Engineer: The target is a multi-sensor hybrid histidine kinase from Nitratidesulfovibrio.

Target sequence: MTTPTAAPLPSATVLIVDDAAPNRALLLLLLRDTPLRCMEADSGHAALRIFREHPVDLVLMDVVMPDMDGTDTVRAMREEERLLGRPPVPIVALTAHDRHEDLRRCTEAGCNGLLTKPISRQDLMSTIAAHLAG

Starting minibinder: SLNVDDVRIVFERMEKATGVDVEIKGDLVIGIWRFPSGEIKEKTVDMSEYDSDDDDIIAQLVVQQVMEFIKENA

Predicted complex (target, then binder):
């Protein structure tokens, strides 16, 4: 058991992008007792709409899905930021495999971090805290 | 071994999203998909086979197995 259980998380809006409702529900469970407000998107199109229309502070992006190209969505989010003159929002990729190819693809698309599934609550919370701090 | 109190919400959302009935019997999670045709497909995941004490990790692996079952048999 670790003594420092969690770094304090700020109040922030996190966009969860995954086409599978159970995967989104699991992330909500992992974050339930935090000051984070979570928004859900079940597609890249929905994610881009929310990203454009709402103040999102961090994105959790499932990039390994057969019916949705998460890296294309990340590229589109970066283009939106460029066109609107917005500072980049932290985007953390959620991936099934920790491979050099996956890391390269996510980094080239514009992701700021990567977590490999299955994701521990501690790793999720510490990664979010690190990116929100700055 | 597995504490399902906190993860039951995930299983309930999976049931709502997919139409799969989920039953938990000891360390077994049983997904039962009943089609309008009357066909029944079933998947059993044995949670004791995972080498982890973290219920959040096990829940993710169970969800992964059931979702793969649905995709392969849809």
């Amino acid at each position: 058991m670790t003594t420092p259980t969690a770094a304090p998380l700020p109040s922030a809006t996190v966009l969860i992008v995954d086409d599978a409702a159970p995967n989104r529900a699991l992330l909500l469970l992992l974050l339930r007792d935090t000051p984070l407000r979570c928004m859900e998107a079940d597609s890249g199109h929905a994610a881009l709409r929310i990203f454009r229309e709402h103040p999102v502070d961090l994105v959790l992006m499932d990039v390994v899905m057969p019916d949705m190209d998460g890296t294309d969505t990340v590229r589109a989010m970066r283009e939106e930021e460029r066109l609107l003159g917005r500072p980049p929002v932290p985007i953390v990729a959620l991936t099934a495999h920790d491979r050099h190819e996956d890391l390269r693809r996510c980094t080239e698309a514009g992701c700021n971090g990567l977590l490999t599934k299955p994701i521990s609550r501690q790793d999720l919370m510490s990664t979010i805290a690190a990116h929100l701090a700055g | 071994s597995l504490n399902v109190d906190d993860v039951r919400i995930v299983f309930e959302r999976m049931e709502k999203a997919t139409g799969v009935d989920v039953e938990i019997k000891g360390d077994l999670v049983i997904g039962i998909w009943r089609f309008p045709s009357g066909e029944i497909k079933e998947k059993t995941v044995d949670m004791s086979e995972y080498d982890s004490d973290d219920d959040d990790i096990i829940a993710q692996l169970v969800v992964q197995q059931v979702m793969e079952f649905i995709k392969e048999n849809a």

All structures and binding outcomes here come from computed predictions, not measurements.

What happens in the first trial, with the binder swaps p.Ser52Ile and p.Ile57Leu?

Analyst: Ser52, in a binder loop, has no lasting target contact, while Ile57, in the second helix, rests against target Pro118. Predicted affinity is much lower, and the binder cannot be placed reliably. The two effects are not separable here, and the starting design remains the current lead.

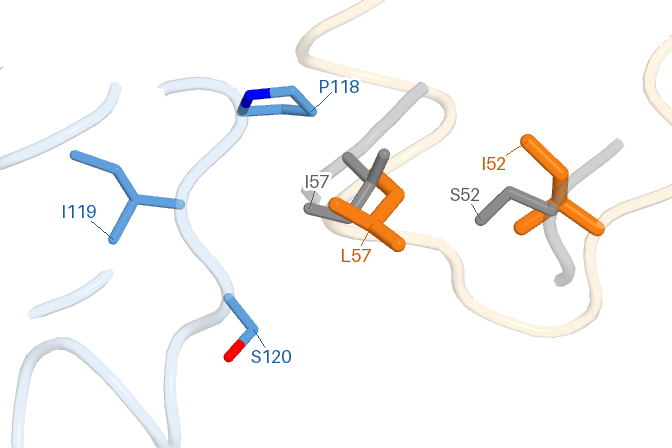
Binder swaps p.Ser52Ile and p.Ile57Leu, with old side chains gray, new ones orange, and target Pro118, Ile119 and Ser120 blue. The close-ups each come from a single predicted structure, whose polar contacts are dashed; only those that persist from model to model count as bonds in the text.

Engineer: What about p.Ile57Leu alone, changing just that partner of target Pro118?

Analyst: The modelled interaction gets much weaker, again without a dependable pose. Leucine is similarly hydrophobic but branches farther from the backbone, so shape probably matters against this target loop.

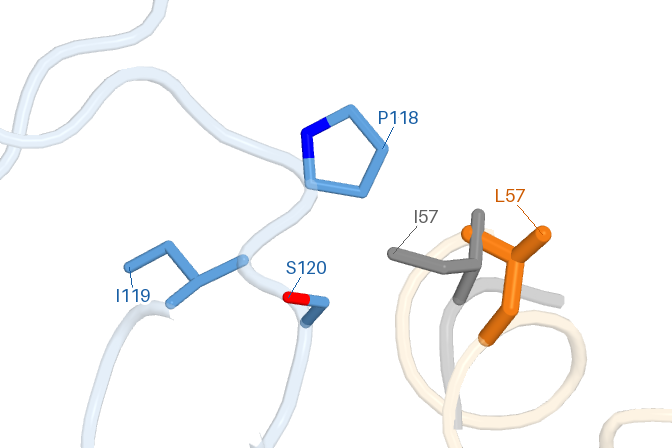
Binder p.Ile57Leu with target Pro118, Ile119 and Ser120.

Engineer: And p.Ile57Leu with p.Glu72Arg, reversing a second-helix charge that has no regular target partner?

Analyst: The pair is expected to reduce affinity greatly, and no clear binding arrangement emerges. Leu57 alone is enough for such a loss, so the effect of Arg72 is unknown.

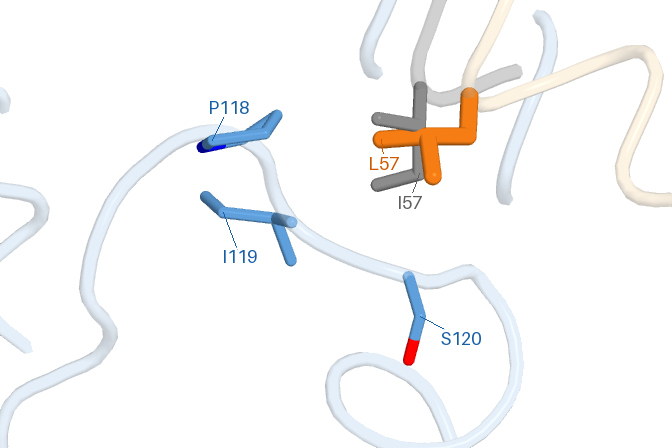
Target Pro118, Ile119 and Ser120 around binder p.Ile57Leu.

Engineer: How do p.Ile57Arg and p.Val63His fare?

Analyst: Ile57 meets target Pro118, and Val63, farther along the same helix, grazes target Pro22 and Asn23. Predicted affinity is far lower, with the pose uncertain. Larger, polar side chains may fit poorly at these sites, though neither swap is isolated.

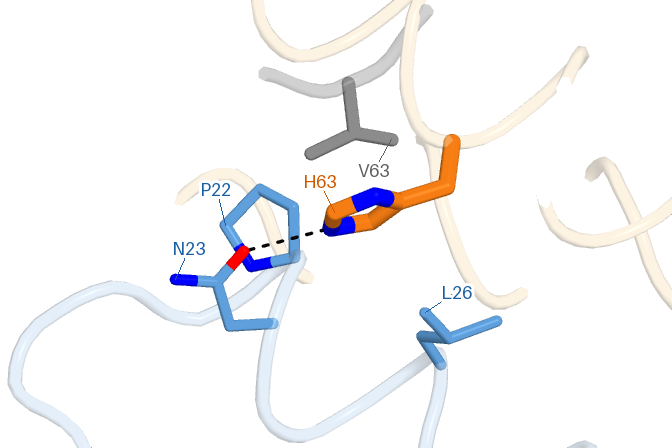
Binder p.Val63His with target Pro22, Asn23 and Leu26.

Engineer: What does p.Ile58Thr do, at a second-helix position without steady target contact?

Analyst: Predicted affinity is about the same, so the swap is not kept. Thr58 also stays off the target. Elsewhere, binder Ser1 gains a backbone hydrogen bond with target Arg32 and binder Ile57 reaches target Ser120, without evident benefit.

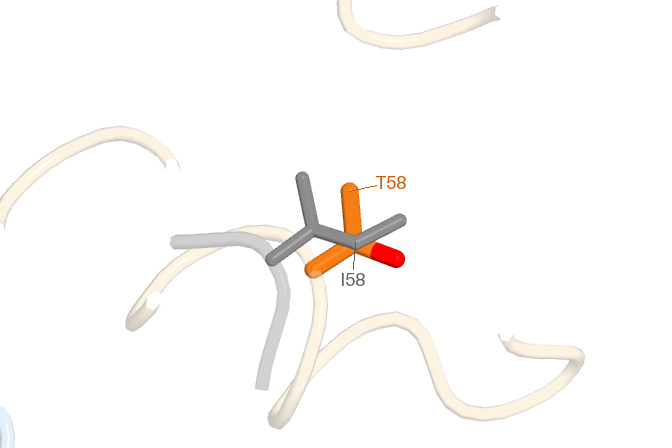
Binder p.Ile58Thr, with no target residue close enough to draw.

Engineer: What about p.Ile57Asn with p.Gln60Asn?

Analyst: Both original residues touch target Pro118. Gln60, also in the second helix, additionally lies against target Leu26 and hydrogen-bonds to the backbone of target Ile119. The modelled interaction gets far weaker, leaving no trustworthy pose. Asparagine plausibly offers too little nonpolar surface at 57 and too little reach at 60, but either could dominate.

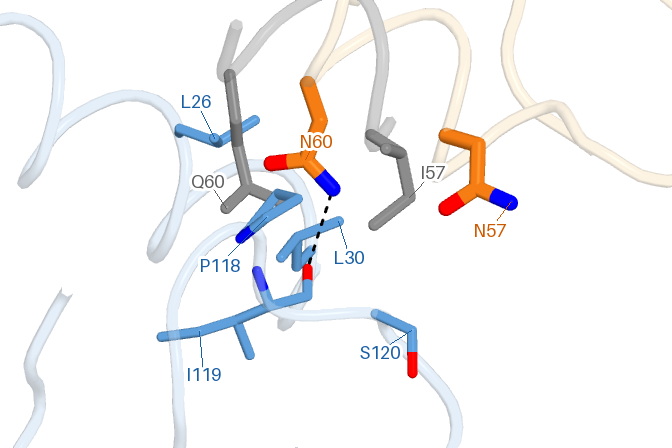
Binder p.Ile57Asn and p.Gln60Asn with target Leu26, Leu30, Pro118, Ile119 and Ser120.

Engineer: And p.Glu49Asp, at a binder loop residue with no persistent target contact?

Analyst: The modelled interaction is essentially unchanged. Asp49 keeps the negative charge and likewise finds no partner, which may be why. The starting design is still the current lead.

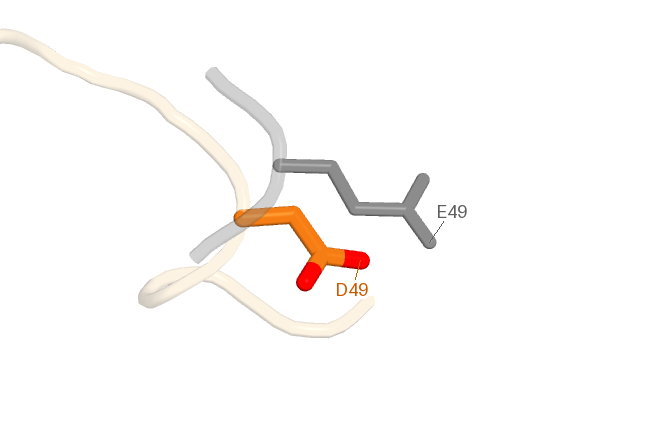
Binder p.Glu49Asp, with no target residue within drawing range.

Engineer: What comes of p.Glu39Lys with p.Ala59Leu?

Analyst: Glu39, in the binder's third strand, has no stable target contact, and Ala59, in the second helix, only brushes target Leu26. Predicted affinity is higher, and both swaps enter the current lead. Leu59 now sits against target Leu26, while Lys39 remains unengaged. Fuller hydrophobic packing is a likely reason, although the charge reversal could contribute.

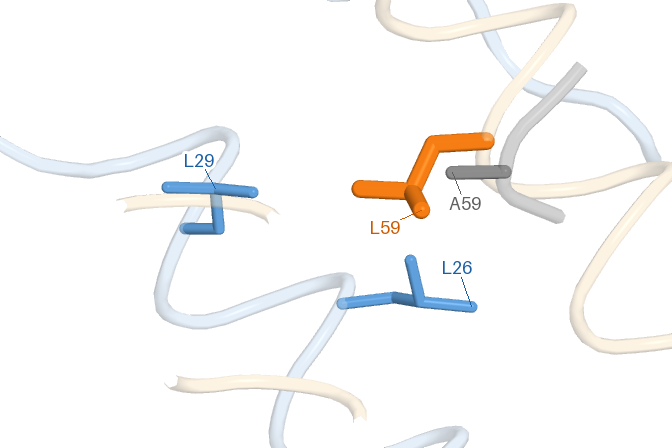
Binder p.Ala59Leu with target Leu26 and Leu29.

Engineer: How does p.Ile57Leu behave in this new background?

Analyst: In the current lead, Ile57 touches target Pro118, Ile119 and Ser120. The swap is expected to reduce affinity sharply. Leu57 retains Pro118 but loses its neighbours, suggesting that isoleucine's branching follows this loop more closely.

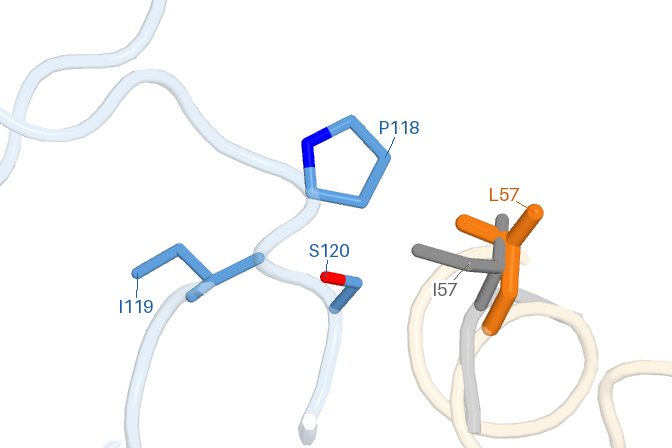
Binder p.Ile57Leu beside target Pro118, Ile119 and Ser120.

Engineer: Suppose p.Ile57Leu, at that same loop contact, comes with p.Ile58Thr at the noncontacting position next door?

Analyst: Predicted affinity is much lower. Leu57 again reaches only target Pro118, and Thr58 adds no contact, so it appears unable to compensate.

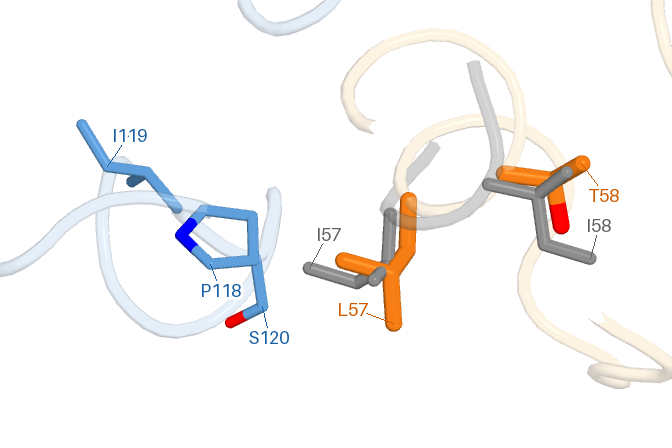
Binder p.Ile57Leu and p.Ile58Thr with target Pro118, Ile119 and Ser120.

Engineer: What about p.Asp54Tyr, where a binder loop skims target Ser120?

Analyst: The modelled interaction gets much weaker, and the binder's placement becomes unreliable. So faint a contact hardly explains this. The ring may be too bulky, or aspartate may help organize the approach to the second helix.

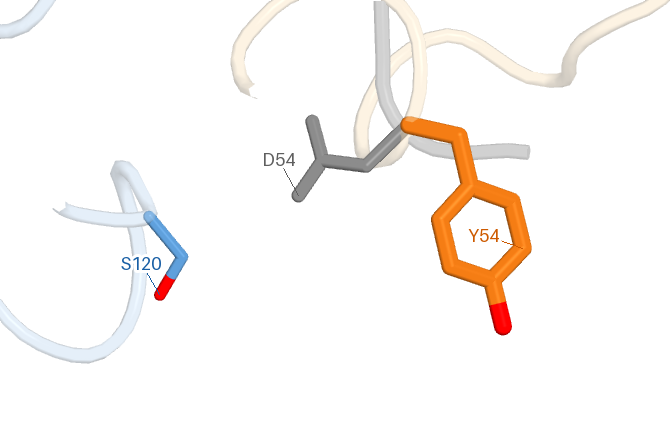
Binder p.Asp54Tyr with target Ser120.

Engineer: Binder Gln60 touches target Leu26 and Pro118 and hydrogen-bonds to the Ile119 backbone. What does p.Gln60Met do?

Analyst: It is expected to reduce affinity greatly. Met60 contacts all those target residues, but the hydrogen bond is gone. Methionine has no amide to pair with the backbone, and nonpolar packing apparently cannot replace that bond.

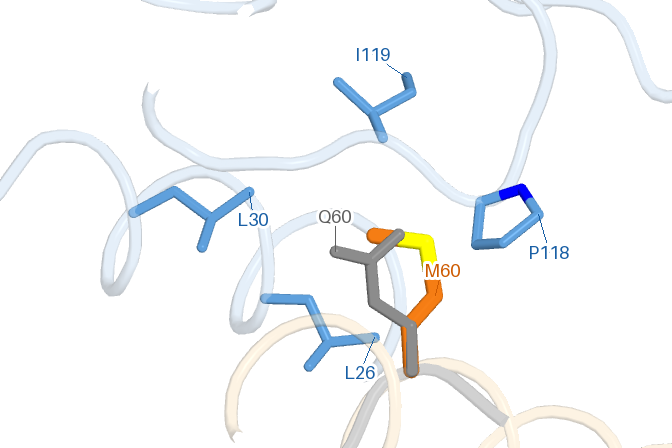
Binder p.Gln60Met with target Leu26, Leu30, Pro118 and Ile119.

Engineer: And p.Gln60Ile, replacing the same hydrogen-bonding residue?

Analyst: Predicted affinity is far lower, without a credible pose. Isoleucine's side chain cannot make the bond either, and its branching may add a problem of fit.

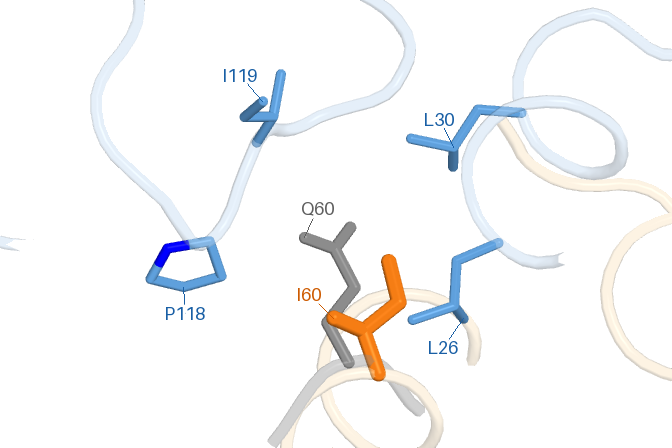
Binder p.Gln60Ile overlaid on the earlier design's pose, with target Leu26, Leu30, Pro118 and Ile119.

Engineer: How about p.Gln60Tyr with p.Val63Phe? Both old residues contact target Leu26 in the current lead.

Analyst: The modelled interaction becomes far weaker, and the new contacts cannot be assigned confidently. The rings may crowd the site, though losing glutamine could be sufficient. The share due to Phe63 is unknown.

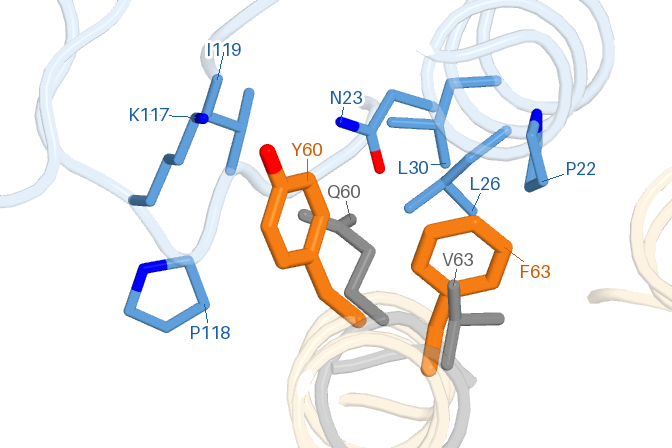
Binder p.Gln60Tyr and p.Val63Phe with target residues including Pro22, Asn23, Leu26, Pro118 and Ile119.

Engineer: What happens with p.Asn3Asp and p.Ile57Leu?

Analyst: Asn3 is a binder loop residue with no regular target partner, while Ile57 spans target Pro118 to Ser120. Much lower affinity is predicted. Asp3 stays unengaged, and Leu57 keeps only Pro118, the probable cause as before. Binder Arg13 gains contact with target Ala21, which does not offset the loss.

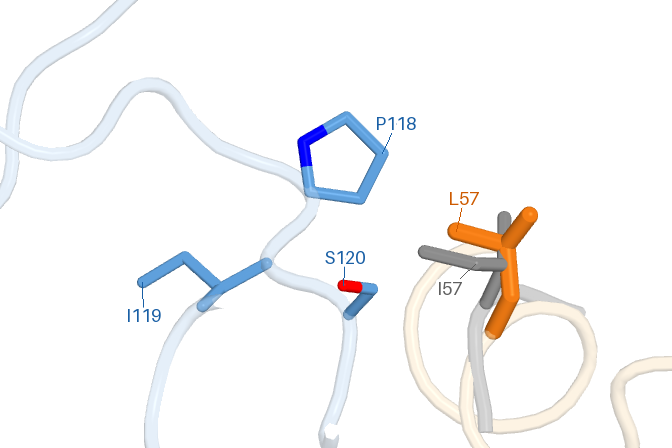
Binder p.Ile57Leu shown with target Pro118, Ile119 and Ser120.

Engineer: What about p.Asp6Asn and p.Ile9Asn in the binder's first helix?

Analyst: Asp6 touches target Leu29 and forms a salt bridge with target Arg32, while Ile9 has no consistent contact. Predicted affinity is roughly unchanged, so neither swap is kept. Asn6 retains Leu29 without the salt bridge, and Asn9 finds no partner. That bridge may contribute little, as is common when water competes for the charges.

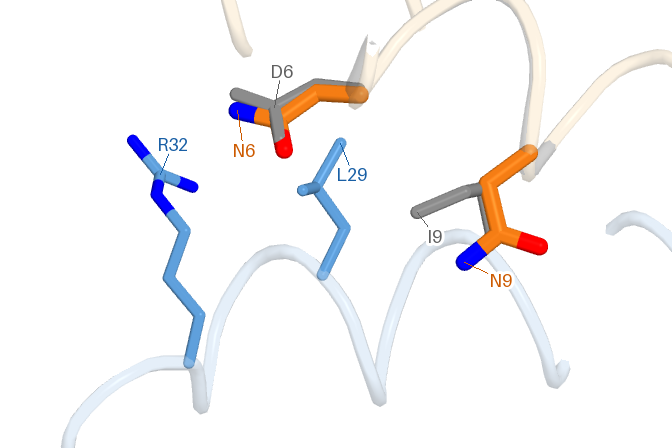
Binder p.Asp6Asn and p.Ile9Asn with target Leu29 and Arg32.

Engineer: And p.Trp33Phe, in the binder's second strand, where tryptophan makes no sustained target contact?

Analyst: This is expected to enhance affinity greatly, and it joins the current lead. Phe33 does not engage the target either, but the first helix gains contacts: binder Ile9 with target Leu29, binder Val10 with target Pro22, and binder Arg13 with target Ala21. The smaller ring may let the binder repack so that this helix sits better, though that mechanism is an inference.

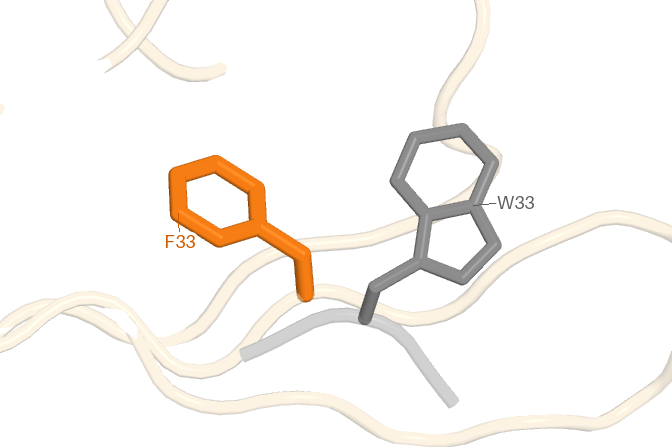
Binder p.Trp33Phe, with the old binder overlaid on the new pose and no target residue near enough to draw.

Engineer: Its strand neighbour also lacks steady target contact. What does p.Ile32Thr do?

Analyst: The modelled interaction stays about as strong, and the current lead stands. Thr32 remains off the interface. Both side chains branch near the backbone and suit strands, which may explain the tolerance.

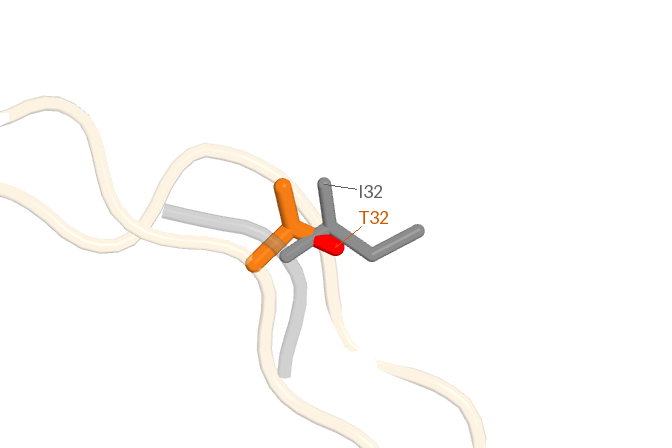
Binder p.Ile32Thr, with no target residue close enough to show.

Engineer: How do p.Val10Pro and p.Asp54Thr fare?

Analyst: Val10, in the first helix, nestles against target Pro22, Ala25 and Leu26, and loop residue Asp54 lightly touches target Ser120. Predicted affinity is far lower, and no reliable pose remains. Proline lacks the backbone hydrogen a helix needs and may distort it. However, the earlier swap at Asp54 was also costly, so either change could be responsible.

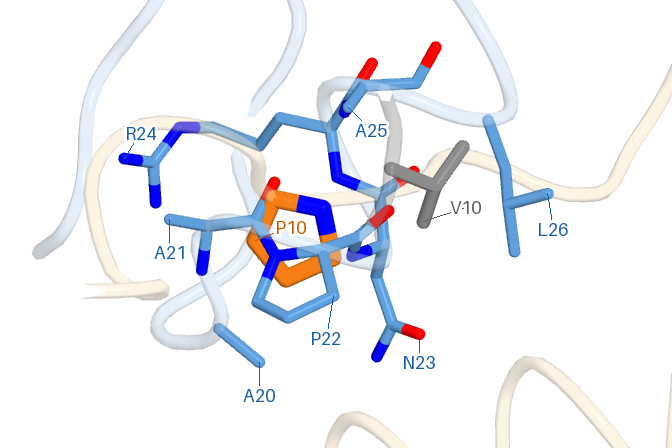
Binder p.Val10Pro overlaid on the earlier design's pose, with target Ala20 through Leu26.

Engineer: Which design is best overall?

Analyst: The one carrying p.Trp33Phe, p.Glu39Lys and p.Ala59Leu. Its predicted affinity is much higher than the starting design's, and its interface is modelled with confidence.

Final sequence: SLNVDDVRIVFERMEKATGVDVEIKGDLVIGIFRFPSGKIKEKTVDMSEYDSDDDDIILQLVVQQVMEFIKENA

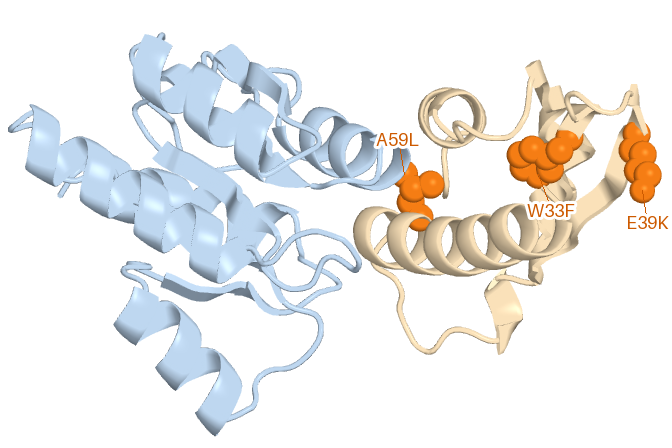
The whole final complex, with the target pale blue, the binder pale orange, and side chains that differ from the start as orange spheres.

Engineer: What does this target want from a binder?

Analyst: The predictions favor nonpolar coverage of the target helix bearing Pro22, Ala25, Leu26 and Leu29, together with a precise fit to its Pro118 to Ser120 loop. At the loop, they favor isoleucine at binder position 57, apparently for its shape, and glutamine at 60, probably for an amide long enough to reach the target backbone.

Binder Ile9, Val10, Met14, Leu59, Val63 and Met67 cover the helix, although the gain with Leu59 is never separated from Lys39. Away from the interface, phenylalanine is favored over tryptophan at 33. Salt bridges join binder Asp6 to target Arg32 and binder Arg13 to target Glu40; the first seems dispensable and the second is untested.

The predictions argue against replacing binder Ile57, even with leucine, trading Gln60 for a hydrophobic residue, or putting tyrosine at 54. Proline at 10 and rings at 63 also look risky, though they appear only in paired swaps.